# Substitutions in a minibinder against an antibiotic biosynthesis monooxygenase

The target, an antibiotic biosynthesis monooxygenase from Pseudomonadota: MYGLISKMKTLPGQRDTLVGILVQGSKAMPGCIHYIIAKDIHDEHTLWVVETWESAQAHQSSLSLPTVVEAMARGQPLVAEVERRIETLPVSIASCN

The starting minibinder, 81 residues long: QVYFDLDDFDDEDAYIFRRYVKLYRKGFRKQIKKYKRYYKKKGDPKEFRKFLKKYRKRYQYWFRRFIKQIKKLFKKRRKQQ

Two binder helices lie against a mostly helical stretch of the target running from Leu63 to Leu78. Here the target mixes nonpolar residues (Val69, Met72, Ala73, Pro77) with polar ones (Glu70, Arg74, Gln76). The site extends to a loop carrying Leu11 and Pro12 and a strand carrying Ala80 and Glu81.

Every structure and effect on binding described here is computed rather than measured. Each mutant is made from the best design so far, the incumbent, and compared with it.

## Phe51→Tyr

Phe51, in the binder's second helix, rests against target Leu11. The Phe51→Tyr mutant is predicted to bind far worse, so the starting design stays. No reliable binding pose emerges, leaving no contacts to interpret. One possibility is that the added hydroxyl is costly to bury.

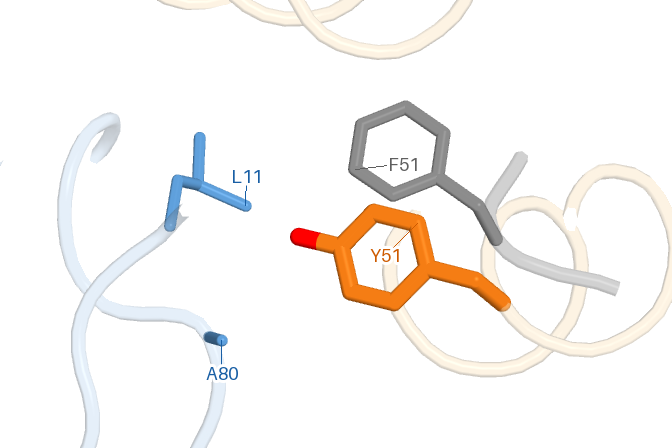
Phe51→Tyr near target Leu11 and Ala80, with the old side chain gray, the new one orange and target residues blue. In every panel, a dashed line is a polar contact in that particular model; the text counts only contacts that most of the models share.

## Tyr24→Thr

Tyr24, in the binder's first helix, touches target Ala73 and Gln76 and hydrogen-bonds to the latter. In the model, Tyr24→Thr makes the binder stickier, and this mutant becomes the incumbent. Threonine stays against target Ala73 and hydrogen-bonds to its backbone, although binder Phe28 loses its contacts with target Gln76 and Pro77. A short side chain probably fits better this close to the target helix.

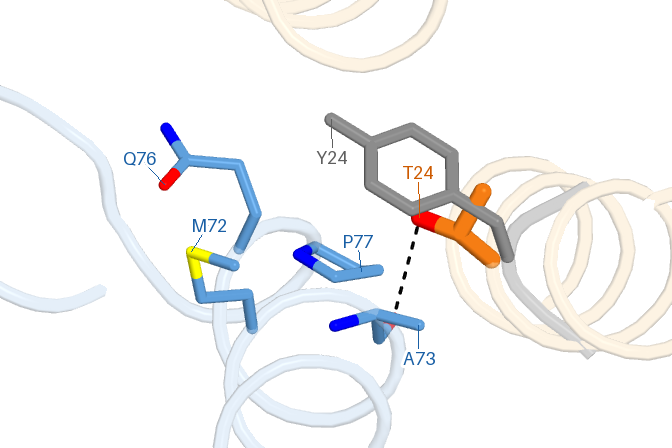
Tyr24→Thr beside target Met72, Ala73, Gln76 and Pro77.

## Phe66→His

Binder Phe66, in the second helix, covers target Val69, Met72 and Ala73. With histidine there, the predicted interaction keeps about the same strength, and the substitution is not carried forward. His66 touches target Met72 and hydrogen-bonds to Gln76, while binder Thr24 loses its backbone bond. Another flat ring seems acceptable, with gains and losses roughly cancelling.

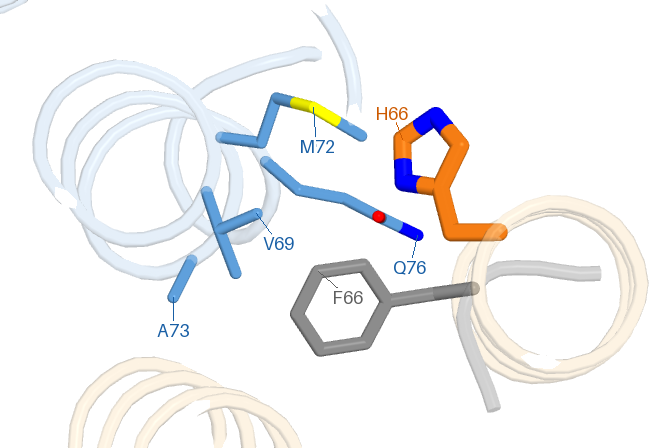
Phe66→His with target Val69, Met72, Ala73 and Gln76.

## Phe51→Val

Valine now replaces the binder ring that meets target Leu11. Carrying Phe51→Val, the binder is severely impaired in predicted binding, and the incumbent stands. Again the complex cannot be modelled with confidence. Since both a more polar ring and a smaller nonpolar group fare badly, the position may need phenylalanine's size and hydrophobicity together.

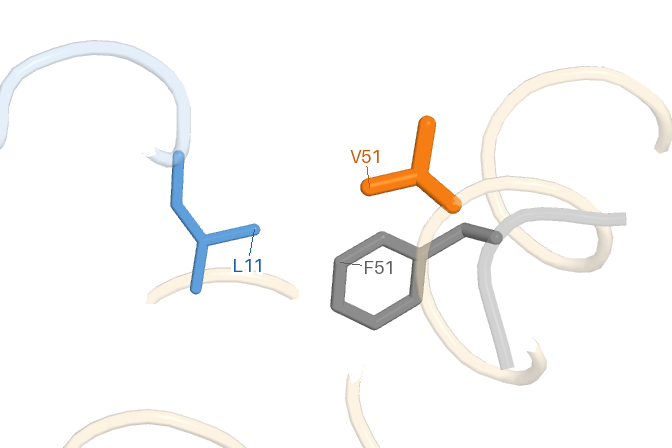
Phe51→Val next to target Leu11.

## Leu23→Lys

Leu23, in the binder's first helix, lies against target Ala73 and Arg74. The Leu23→Lys mutant is expected to bind much more weakly and is dropped. It has no dependable pose to inspect, but putting a positive charge in place of a nonpolar group beside target Arg74 is plausibly unfavorable.

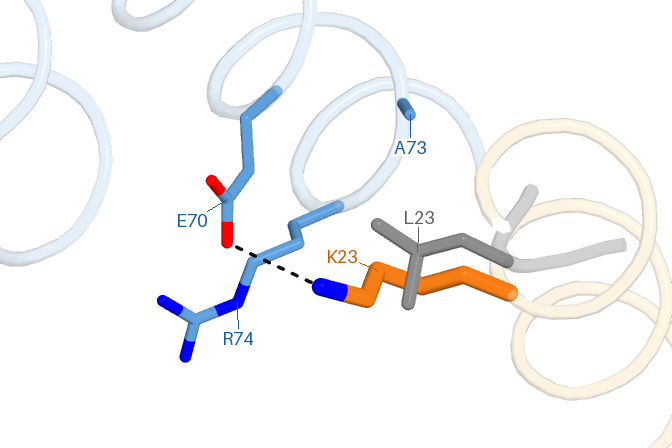
Leu23→Lys near target Glu70, Ala73 and Arg74.

## Gln69→Ser

Binder Gln69, in the second helix, touches target Leu63 and hydrogen-bonds to its backbone. Gln69→Ser leaves the modelled binder less sticky, so glutamine stays. Serine only grazes target Leu63, Ser64 and Met72. It can form hydrogen bonds, but appears too short to make this one.

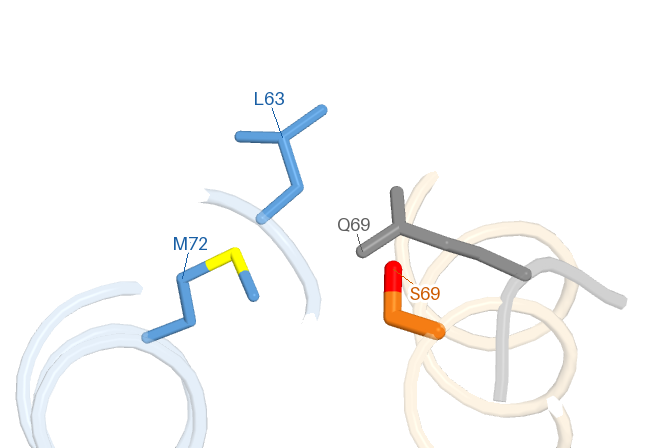
Gln69→Ser with target Leu63 and Met72.

## Arg58→His

From the second helix, binder Arg58 leans on Glu81 in the target strand. The computed interaction of the Arg58→His mutant loses a great deal of strength, and the incumbent remains. Histidine hydrogen-bonds to target Gln76 and gives up Glu81. This suggests that a bond to the helix is a poor exchange for contact with the strand.

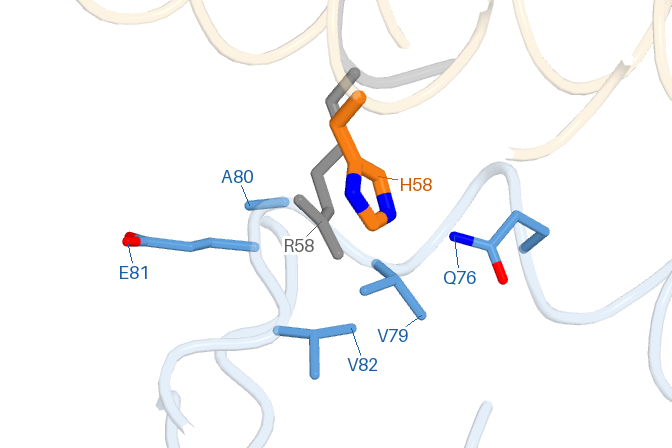
Arg58→His among target Gln76, Val79, Ala80, Glu81 and Val82.

## Phe66→Leu

Leucine takes the place of the binder ring over target Val69, Met72 and Ala73. With Phe66→Leu, predicted binding is greatly impaired, and phenylalanine is retained. Of those target residues, leucine keeps only Ala73. Given that histidine is tolerated, ring shape probably matters more here than hydrophobicity alone.

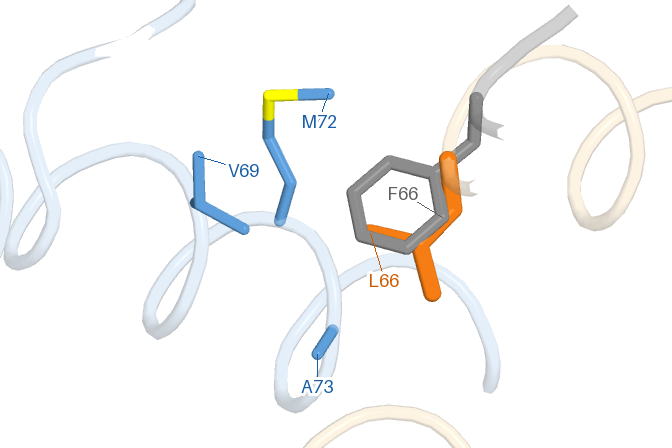
Phe66→Leu facing target Val69, Met72 and Ala73.

## Thr24→Leu

Binder Thr24 sits against target Ala73 and hydrogen-bonds to its backbone. The Thr24→Leu mutant is predicted to bind worse and is set aside. Leucine touches target Ala73 and also Pro77, but has no hydroxyl. The extra nonpolar contact apparently does not make up for the added bulk and the missing bond.

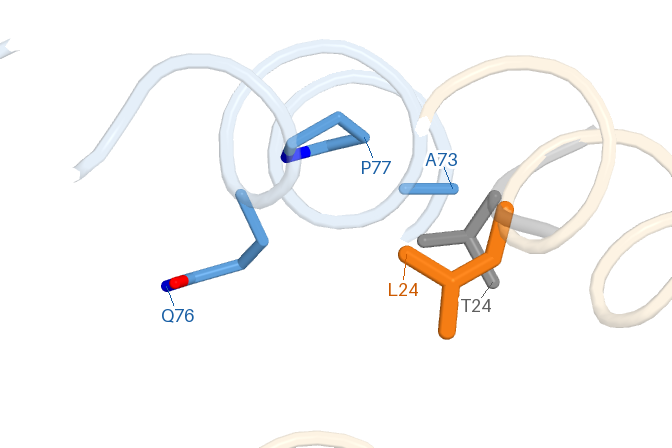
Thr24→Leu beside target Ala73, Gln76 and Pro77.

## Tyr20→Ile

Tyr20, in the binder's first helix, lies across target Val69 and Glu70. In the calculation, Tyr20→Ile renders the binder less sticky, so tyrosine stays. Isoleucine holds only target Val69, and binder Thr24 loses both its packing and its bond with target Ala73. The large ring may help seat this part of the helix.

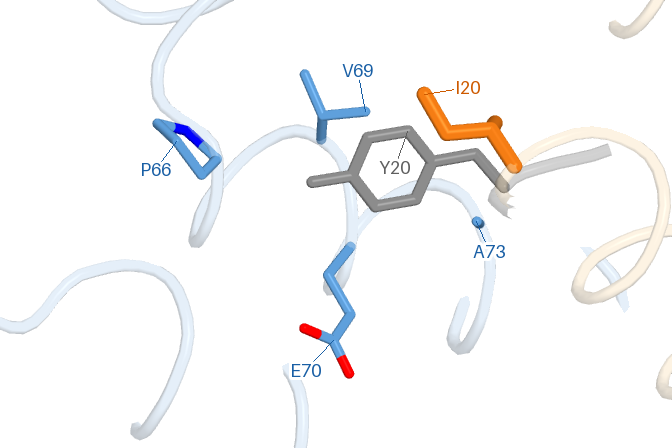
Tyr20→Ile near target Pro66, Val69, Glu70 and Ala73.

## Trp62→Gln

Binder Trp62, in the second helix, presses against target Met72 and Gln76. With Trp62→Gln, the predicted interaction gains strength, giving a new incumbent that carries both Thr24 and Gln62.

Glutamine itself only brushes target Gln76 and Val79. However, binder Tyr20 now touches target Ala73 and hydrogen-bonds to Gln76, and binder Ile16 reaches target Val69. Removing the bulky indole may let the first helix settle better, even though Tyr20 leaves target Glu70 and Thr24 loses its backbone bond.

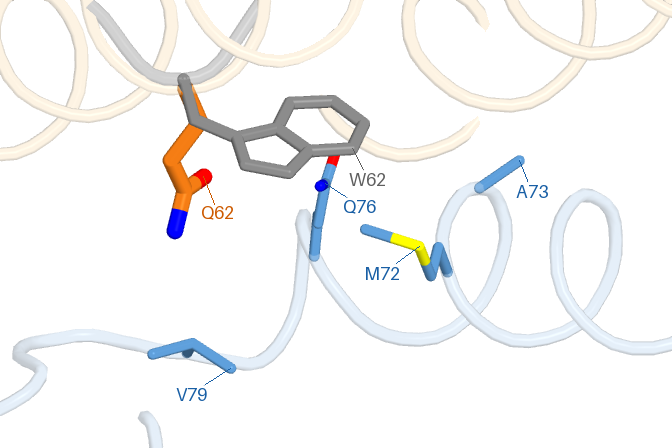
Trp62→Gln with target Met72, Ala73, Gln76 and Val79.

## Gly27→Ile

Gly27, in the binder's first helix, scarcely meets target Pro77. Carrying Gly27→Ile, the binder is improved in predicted binding, and Ile27 joins Thr24 and Gln62 in the incumbent.

Isoleucine nestles against target Arg74 and Pro77. Binder Thr24 regains its bond to the target Ala73 backbone, while binder Tyr20 and Tyr59 pick up target Met72 and Pro77, respectively. The new side chain likely fills a gap, and replacing a flexible glycine may also steady the helix.

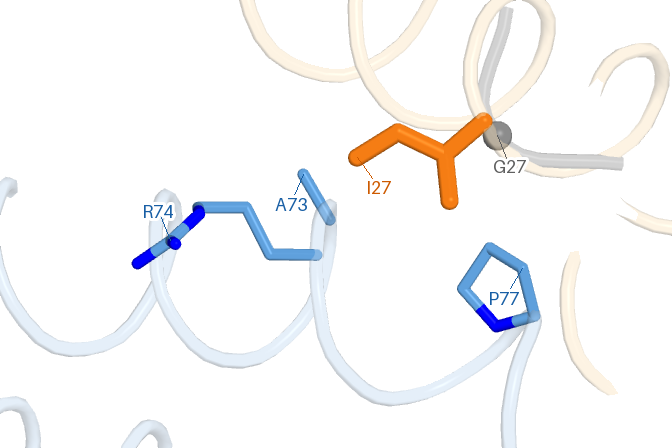
Gly27→Ile beside target Ala73, Arg74 and Pro77.

## Thr24→Tyr

This substitution returns binder position 24 to its starting residue, replacing the threonine bonded to the target Ala73 backbone. The mutant is predicted to bind far worse, so threonine stays. Tyrosine touches target Ala73, Gln76 and Pro77 but lacks the backbone bond. Binder Ile16 also loses target Val69, and a salt bridge between binder Arg19 and target Glu70 breaks. Bulk here seems to disturb contacts along the first helix.

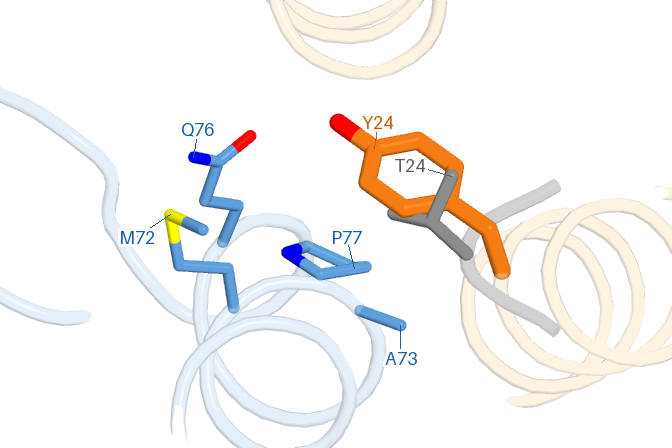
Thr24→Tyr against target Met72, Ala73, Gln76 and Pro77.

## Gln69→Asn

In the current incumbent, binder Gln69 rests on target Leu63. Gln69→Asn, which shortens the side chain by one methylene, is expected to make the binder less sticky and is not kept. Asparagine hardly reaches Leu63, and binder Phe66 loses that target residue too. As with serine, insufficient length is the likely problem.

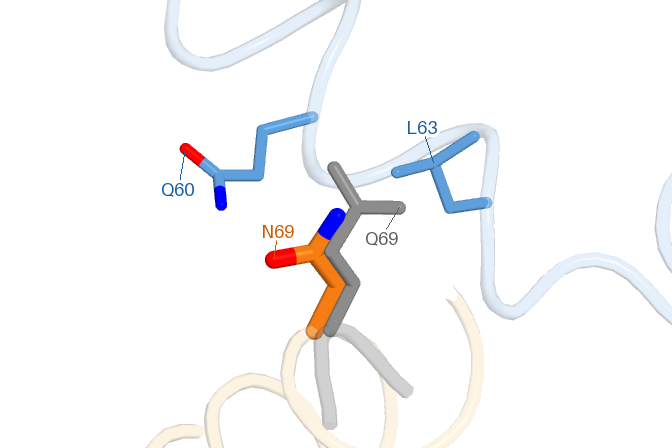
Gln69→Asn near target Gln60 and Leu63.

## Arg58→Asn

Binder Arg58 now lies against target Glu81, forms a salt bridge with it and hydrogen-bonds to the Ala80 backbone. The modelled interaction of the Arg58→Asn mutant roughly keeps the incumbent's strength, and arginine remains. Asparagine touches target Ala80 and Glu81 and bonds to the backbones of Val79 and Val82. Set beside the histidine result, this suggests that engaging the strand matters more than carrying a charge.

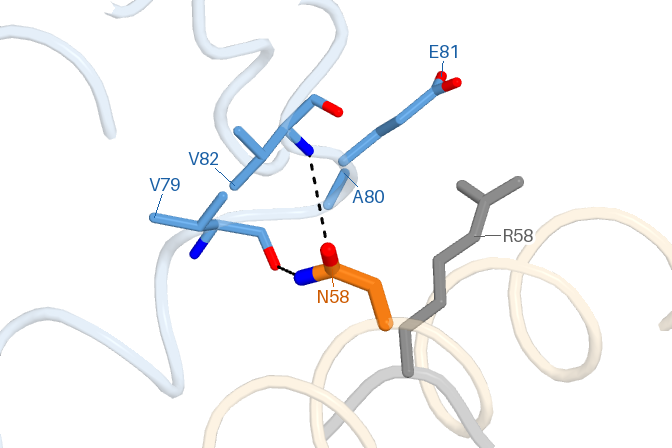
Arg58→Asn along target Val79, Ala80, Glu81 and Val82.

## Ile16→Leu

Ile16, in the binder's first helix, contacts target Val69. With Ile16→Leu, computed binding is badly impaired, and the incumbent is unchanged. Leucine finds no lasting contact, and binder Tyr20 loses its packing with target Met72 and Ala73 and its bond to Gln76. The two side chains are isomers, so the position of the branch probably determines the fit.

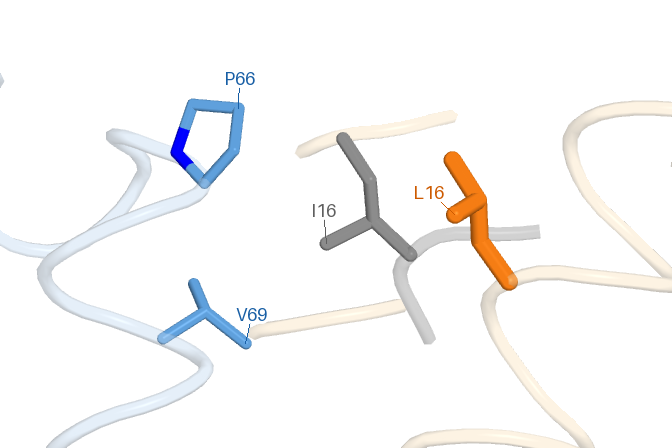
Ile16→Leu near target Pro66 and Val69.

## Tyr20→Leu

Binder Tyr20 now spans target Val69, Met72, Ala73 and Gln76, hydrogen-bonding to the last. The Tyr20→Leu mutant is predicted to bind far worse and is discarded. Leucine touches only target Val69 and Glu70, while binder Ile16 and Leu23 each lose contact as well. Like isoleucine, it presumably lacks the reach and polar tip needed to stand in for tyrosine.

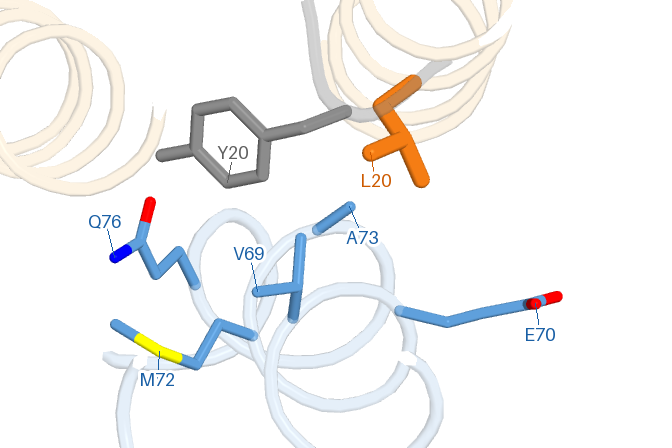
Tyr20→Leu with target Val69, Glu70, Met72, Ala73 and Gln76.

## Arg19→Ser

Arg19, in the binder's first helix, forms a salt bridge with target Glu70. In the model, Arg19→Ser makes the binder far less sticky, so arginine is kept. Serine has no stable partner, binder Ile16 leaves target Val69, and binder Tyr20 loses its bond to target Gln76. The charge pair may help hold these neighbors in place.

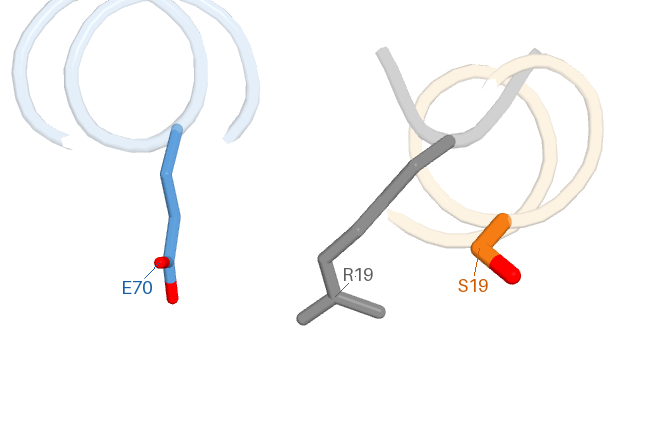
Arg19→Ser opposite target Glu70.

## The resulting design

The best design combines Tyr24→Thr, Gly27→Ile and Trp62→Gln. It is predicted to bind far better than the starting minibinder, and its interface is modelled with confidence.

Its sequence: QVYFDLDDFDDEDAYIFRRYVKLTRKIFRKQIKKYKRYYKKKGDPKEFRKFLKKYRKRYQYQFRRFIKQIKKLFKKRRKQQ

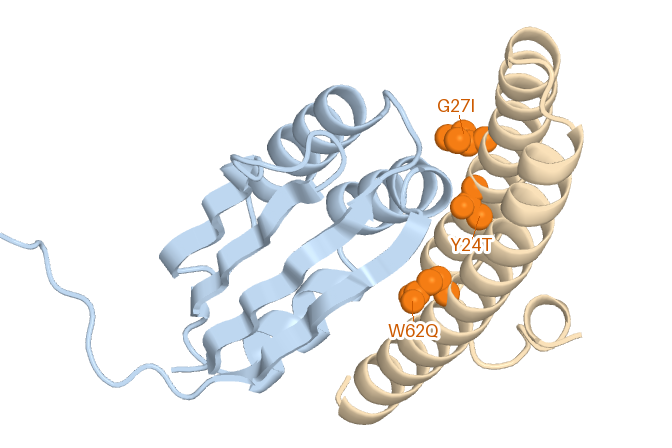
The whole final complex, with the target pale blue, the binder pale orange and the side chains that differ from the start as orange spheres.

## What this target wants from a binder

On the binder's first helix, the predictions favor a closely matched row of side chains. Branched Ile16 meets target Val69, positive Arg19 pairs with target Glu70, and aromatic Tyr20 covers the target's nonpolar patch while bonding to Gln76. Nonpolar Leu23 and Ile27 lie over target Ala73, Arg74 and Pro77, and small Thr24 bonds to the target backbone.

On the second helix, they favor phenylalanine at 51 against target Leu11, and arginine or asparagine at 58 to engage the target strand. Glutamine is preferred to tryptophan at 62, a flat ring suits 66, and 69 benefits from glutamine's reach toward target Leu63. Binder Gln31, Tyr35 and Tyr55 also gather around target Leu11, but their preferences are untested.

The predictions argue against bulk at binder position 24, lysine at 23, histidine at 58, loss of the salt bridge at 19, and aliphatic replacements for the rings at 20, 51 and 66. Even conservative substitutions deserve caution, since Ile16→Leu and Phe51→Tyr both carry large predicted costs.